Client: The target is BioD, the ATP-dependent dethiobiotin synthetase, from an unclassified Candidatus Hydrogenedentes. The site mixes aromatic and aliphatic side chains with lysines and arginines, so a binder has to cover greasy surface while accommodating positive charge. How does a 91-residue minibinder manage both?

The target sequence is: MTRNYSTKFISVVGTDTGVGKTSATRTISDHLSKLGYSVRAVKPYVSGSTFGKWEDCDLLDPLRKYRTPARYCLPLSPYGAVRKGEKLTEKKKIFNYIAKASIKVDWLVIEGIGGVMVPLEKKYLWLDFHEKYRWPAVIVGRGRLGTLNHTLLTITALKSREIPILGFILCNTDDYSFEETKENAEIIKEISSVEALGMIEYNASDWKKAWLRGINWKRMEKYFEAS

The starting binder is: SLLDRLTAALENGDEDLAADLVRAALGGDGDDDDEDDLWDFLLRFFDPQQAMVYYAALQNGEYAEVVQDLQQARNRLFGGDDDDDDRRRRR

Consultant: Every structure and outcome here is a computed prediction, with no experimental test behind it. The starting binder works mostly through helix 4. Its M52 lies among target F9, F95, I98, A99, Y133 and W135, while its V53, Y54 and A57 gather around Y5, in a target loop. From helix 3, binder W39 reaches target F95, K132 and Y133. Polar links include a salt bridge from binder D69 to target R3. This design is the first reference, and any variant that improves on the reference replaces it.

Client: What does V53T do, in binder helix 4?

Consultant: Predicted binding is greatly reduced. Valine rests against the rings of target Y5 and F9, whereas the threonine variant cannot be placed reliably on the target. The two side chains have nearly the same shape, so the likely cost is putting a hydroxyl where a methyl meets aromatic surface.

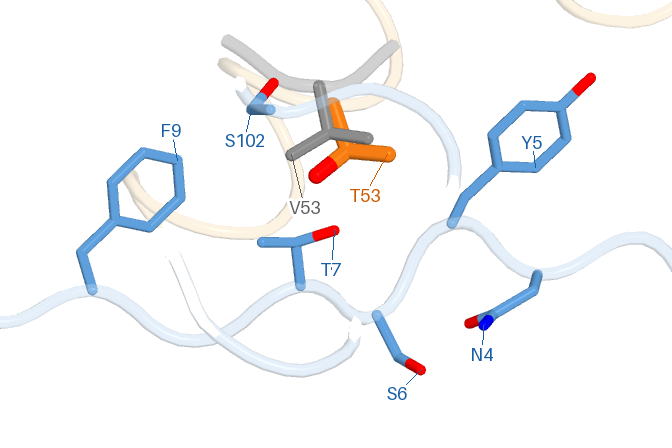
V53T near target Y5 and F9, with the old side chain gray, the new one orange and target residues blue. The close-ups each come from a single predicted structure, whose polar contacts are dashed; the text goes by what most predictions agree on, which may be fewer bonds.

Client: And Q50R, a turn earlier in that helix?

Consultant: Predicted binding is improved. Glutamine only grazes target Y5, but arginine hydrogen bonds to the Y5 backbone and lies against target S6. Its longer reach probably brings a donor to a backbone carbonyl, which would explain why a positive residue suits this basic site. Binder A56 loses its contact with target I103. The Q50R variant becomes the reference.

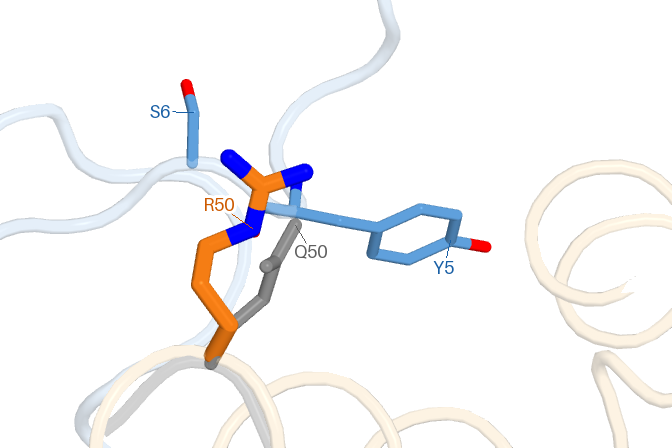
Q50R beside target Y5 and S6.

Client: How does A57P fare, further along helix 4?

Consultant: It sharply reduces predicted binding. Alanine touches target Y5, and with proline there is no trustworthy model of the complex. Proline lacks the amide hydrogen that a helix uses for its own hydrogen bonds, so it plausibly distorts the main binding helix.

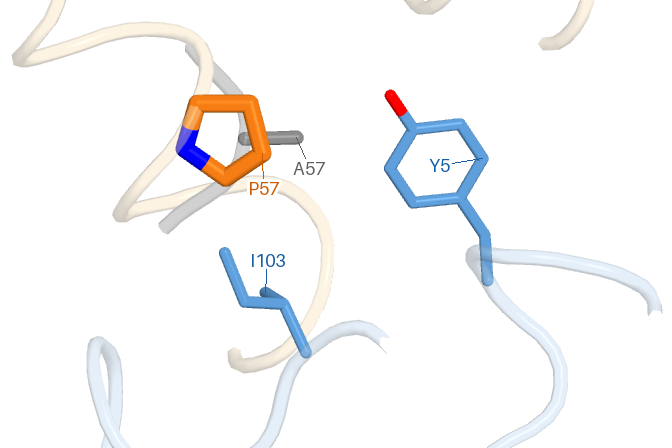
A57P with target Y5 and I103.

Client: What about serine at position 53, V53S?

Consultant: Again predicted binding is greatly reduced. The valine contacts with target Y5 and F9 give way to an uncertain placement of the whole binder. Serine is smaller and polar, but threonine keeps the bulk and also fares badly, which suggests that this position needs a nonpolar surface.

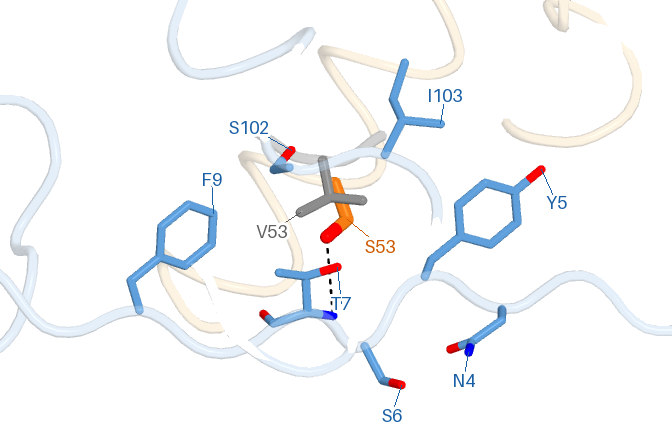
V53S with target Y5, F9, S102 and I103 among the residues around it.

Client: What happens with E62L, in the binder loop after helix 4?

Consultant: Predicted binding is reduced by a large margin. Glutamate both touches target Y5 and hydrogen bonds to it. Leucine keeps the touch but cannot make the bond, and a restored contact between binder A56 and target I103 does not compensate. The carboxylate seems to matter, as an acceptor or as negative charge near a basic surface.

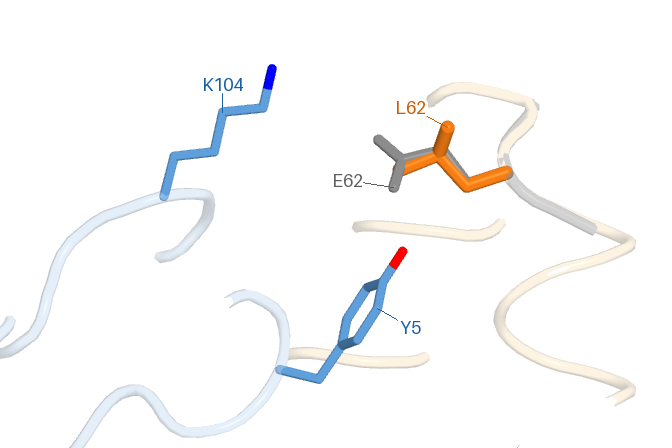
E62L near target Y5 and K104.

Client: And valine at position 57, A57V?

Consultant: This reduces predicted binding. Valine meets target Y5 as alanine does, but the neighbours rearrange: binder E62 loses its hydrogen bond to Y5, and binder E65 trades its packing against that residue for a hydrogen bond. The branched side chain may crowd the tyrosine, and valine also suits a helix less well. The reference still carries only Q50R.

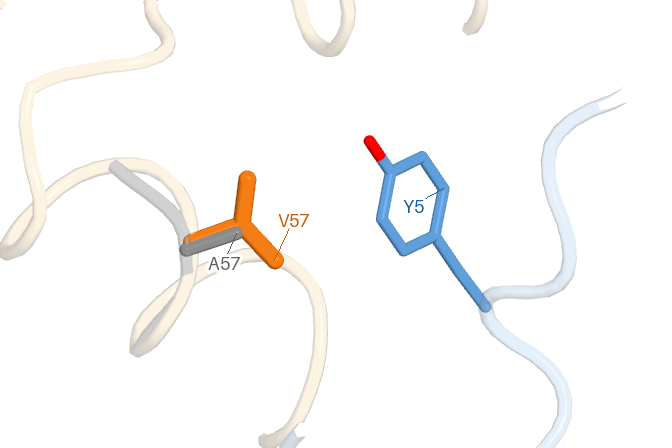
A57V next to target Y5.

Client: Over in helix 3, what does W39F do?

Consultant: It improves predicted binding. Tryptophan contacts target F95, K132 and Y133, and phenylalanine keeps the aromatic partners, without K132 in this model. Binder Q49 also gains a hydrogen bond to the backbone of target Y133. Perhaps the smaller ring lets the neighbouring helix settle more closely. W39F joins Q50R in the reference.

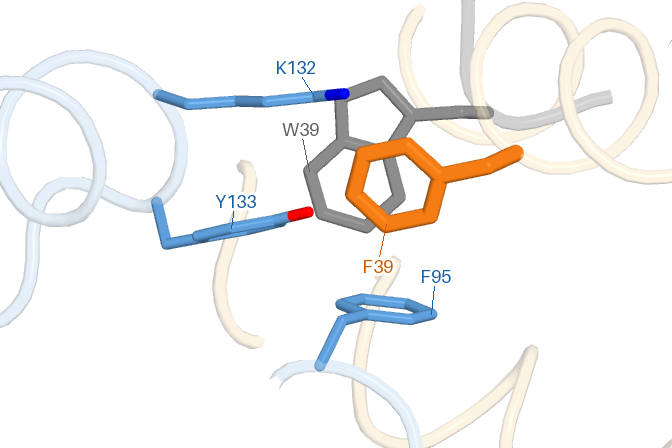
W39F with target F95, K132 and Y133.

Client: What comes of A56G, back in helix 4?

Consultant: Predicted binding is improved. Alanine sits against target A99, while glycine only brushes A99, K100 and I103. Binder Q59 gains a hydrogen bond to the target K100 backbone. However, the recent Q49 bond disappears, as does the packing of binder R50 with target S6 and of binder V66 with target Y5. Glycine usually destabilizes a helix, so the benefit may come from a closer approach, though these mixed changes do not settle it. A56G is carried forward into the reference.

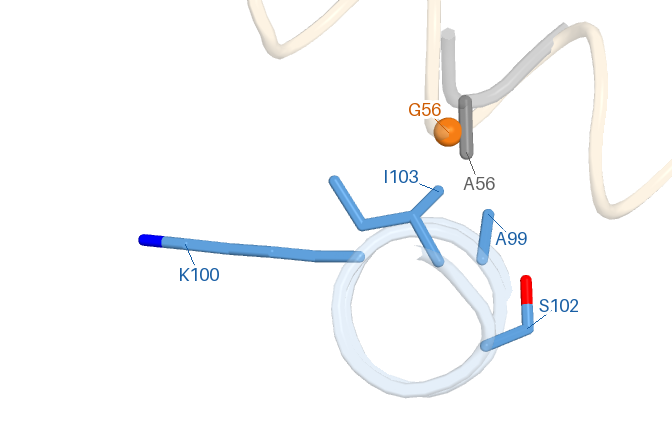
A56G opposite target A99, K100, S102 and I103.

Client: How about A64D, in helix 5?

Consultant: Predicted binding is essentially unchanged. Neither residue has a lasting contact with the target. Elsewhere, binder E35 meets target K92, and binder R50 regains target S6 and bonds to the T7 backbone, but these additions bring no clear benefit. The reference keeps alanine.

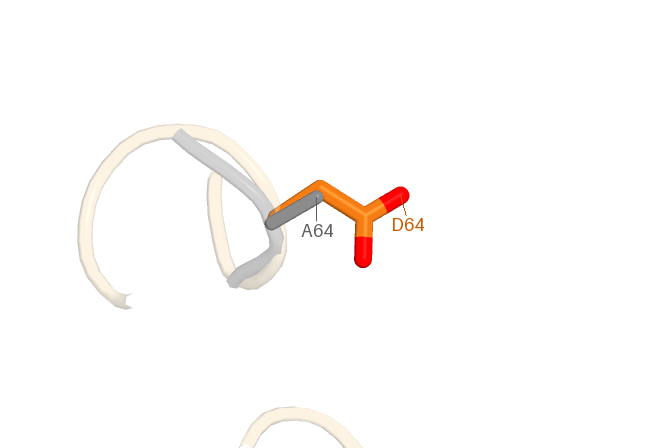
A64D, with no target residue close enough to draw.

Client: What does E35F do, in the loop before helix 3?

Consultant: It leaves predicted binding about unchanged. In the reference, E35 has no steady partner, whereas phenylalanine lies against target K92 and F95. The cost of holding a loop in place might offset the added contact, and the substitution is not kept.

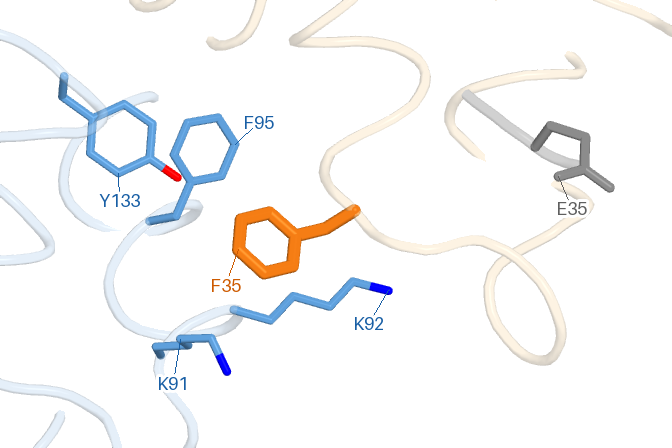
E35F near target K91, K92, F95 and Y133, with the old binder laid onto the new pose.

Client: And N60E, toward the end of helix 4?

Consultant: Predicted binding is effectively unchanged, so asparagine stays. Both side chains touch target I103. Although target K100 and K104 are nearby, glutamate forms no salt bridge with them, which may be why the charge adds nothing evident.

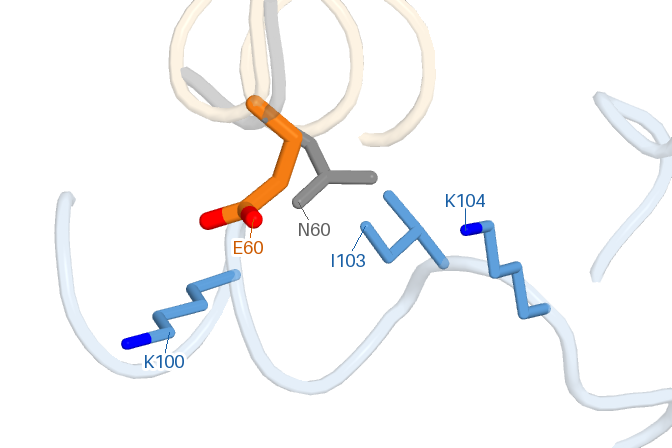
N60E with target K100, I103 and K104.

Client: What about the opposite charge, N60K?

Consultant: Here predicted binding is reduced. Lysine retains the contact with target I103, binder E62 gains a salt bridge to target K104, and binder E35 meets target K92. Meanwhile, target R3 loses its contacts with binder E65, Q68 and D69. That loss could contribute, as could repulsion from the nearby target lysines, which would fit the tolerance of both asparagine and glutamate.

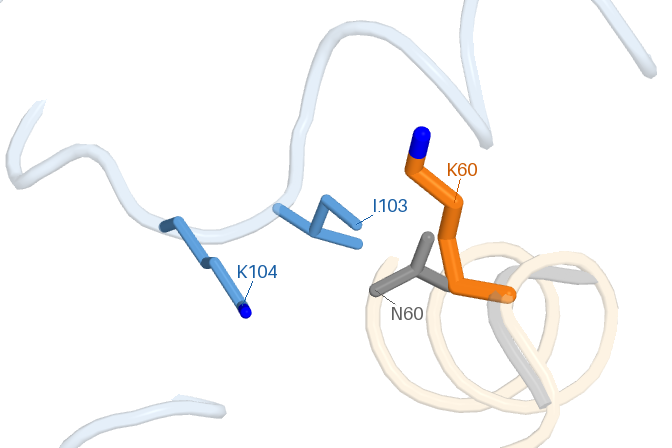
N60K beside target I103 and K104.

Client: How does V66F fare, in helix 5?

Consultant: It reduces predicted binding. Valine has only a glancing contact with target Y5 in the reference, and phenylalanine finds no stable partner on the target. Binder E65, Q68 and D69 again let go of target R3. The bulky ring may shift helix 5, and valine is retained.

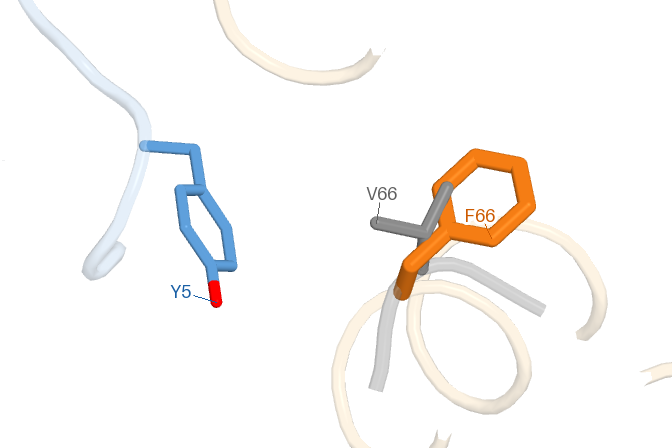
V66F near target Y5.

Client: Returning to the loop, what does E62D do?

Consultant: Predicted binding is about unchanged. Aspartate preserves the hydrogen bond to target Y5, and binder R50 picks up target S6 again. Set beside the leucine result, this suggests that the carboxylate matters more than the length of its side chain. The reference keeps E62.

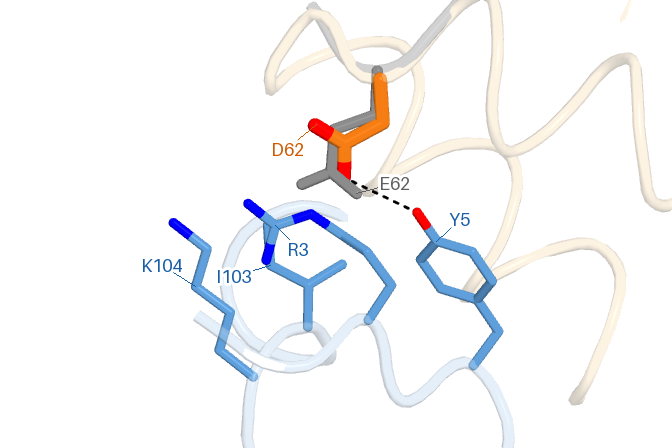
E62D with target R3, Y5, I103 and K104.

Client: And the same shortening in helix 5, E65D?

Consultant: That also leaves predicted binding essentially unchanged, and it is not adopted. Glutamate lies against target R3 and Y5, while aspartate reaches only Y5. This position's contact with R3 appears dispensable.

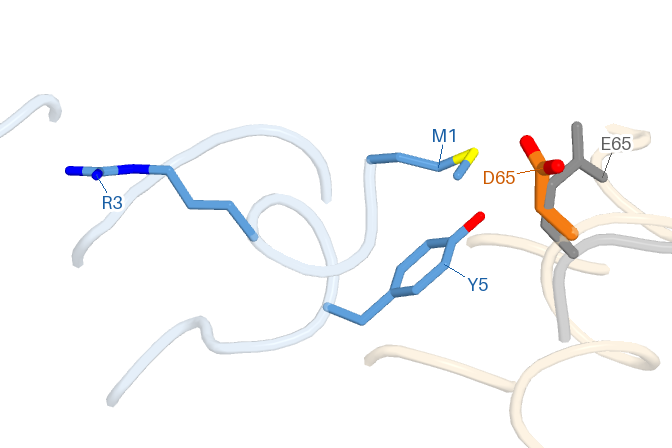
E65D near target M1, R3 and Y5.

Client: What if the charge there is reversed, with E65R?

Consultant: Predicted binding is still about unchanged, so the reference stands. Arginine keeps the contact with target Y5 but not R3, and R3 also loses its hydrogen bond with binder Q68 and its salt bridge with binder D69. Since that carries no clear penalty here, losing R3 may not by itself explain the N60K and V66F results.

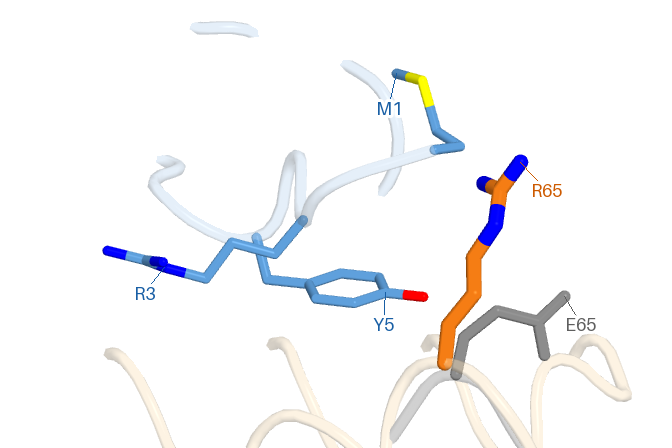
E65R alongside target M1, R3 and Y5.

Client: Which design comes out best overall?

Consultant: The one carrying Q50R, W39F and A56G. Its predicted binding is greatly improved over the start, and its interface is modelled with confidence. In that model, binder F39 touches target K132 as well as F95 and Y133.

Its sequence is: SLLDRLTAALENGDEDLAADLVRAALGGDGDDDDEDDLFDFLLRFFDPQRAMVYYGALQNGEYAEVVQDLQQARNRLFGGDDDDDDRRRRR

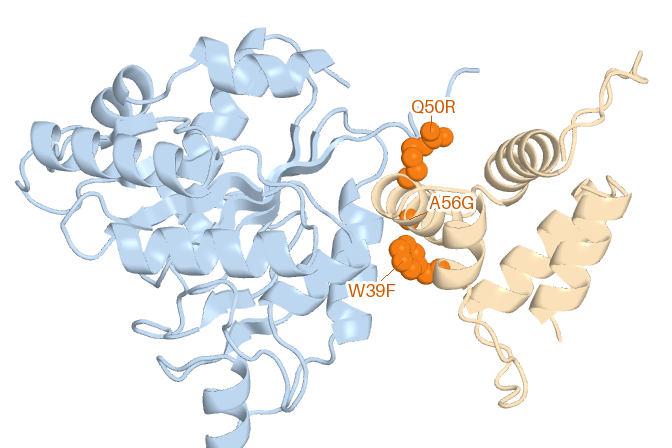
The whole final complex, with the target pale blue, the binder pale orange and the side chains that differ from the start as orange spheres.

Client: So what does this target want from a binder?

Consultant: The predictions favor a helix that presents a compact nonpolar face to target Y5, F9 and the F95 to A99 stretch. On the binder, that means valine at 53, alanine at 57 and glycine at 56, with phenylalanine at 39 meeting target F95 and Y133. Binder M52 is central to the modelled interface, although no variant tests it. Around that core, the models favor arginine at 50 to reach the target Y5 backbone, and a carboxylate of either length at 62 to hydrogen bond with Y5.

They disfavor hydroxyl side chains at 53, proline or valine at 57, leucine at 62, lysine at 60 and a large ring at 66. Positions 35, 64 and 65 tolerate the substitutions tried, so extra contacts at these edges do not necessarily improve predicted binding.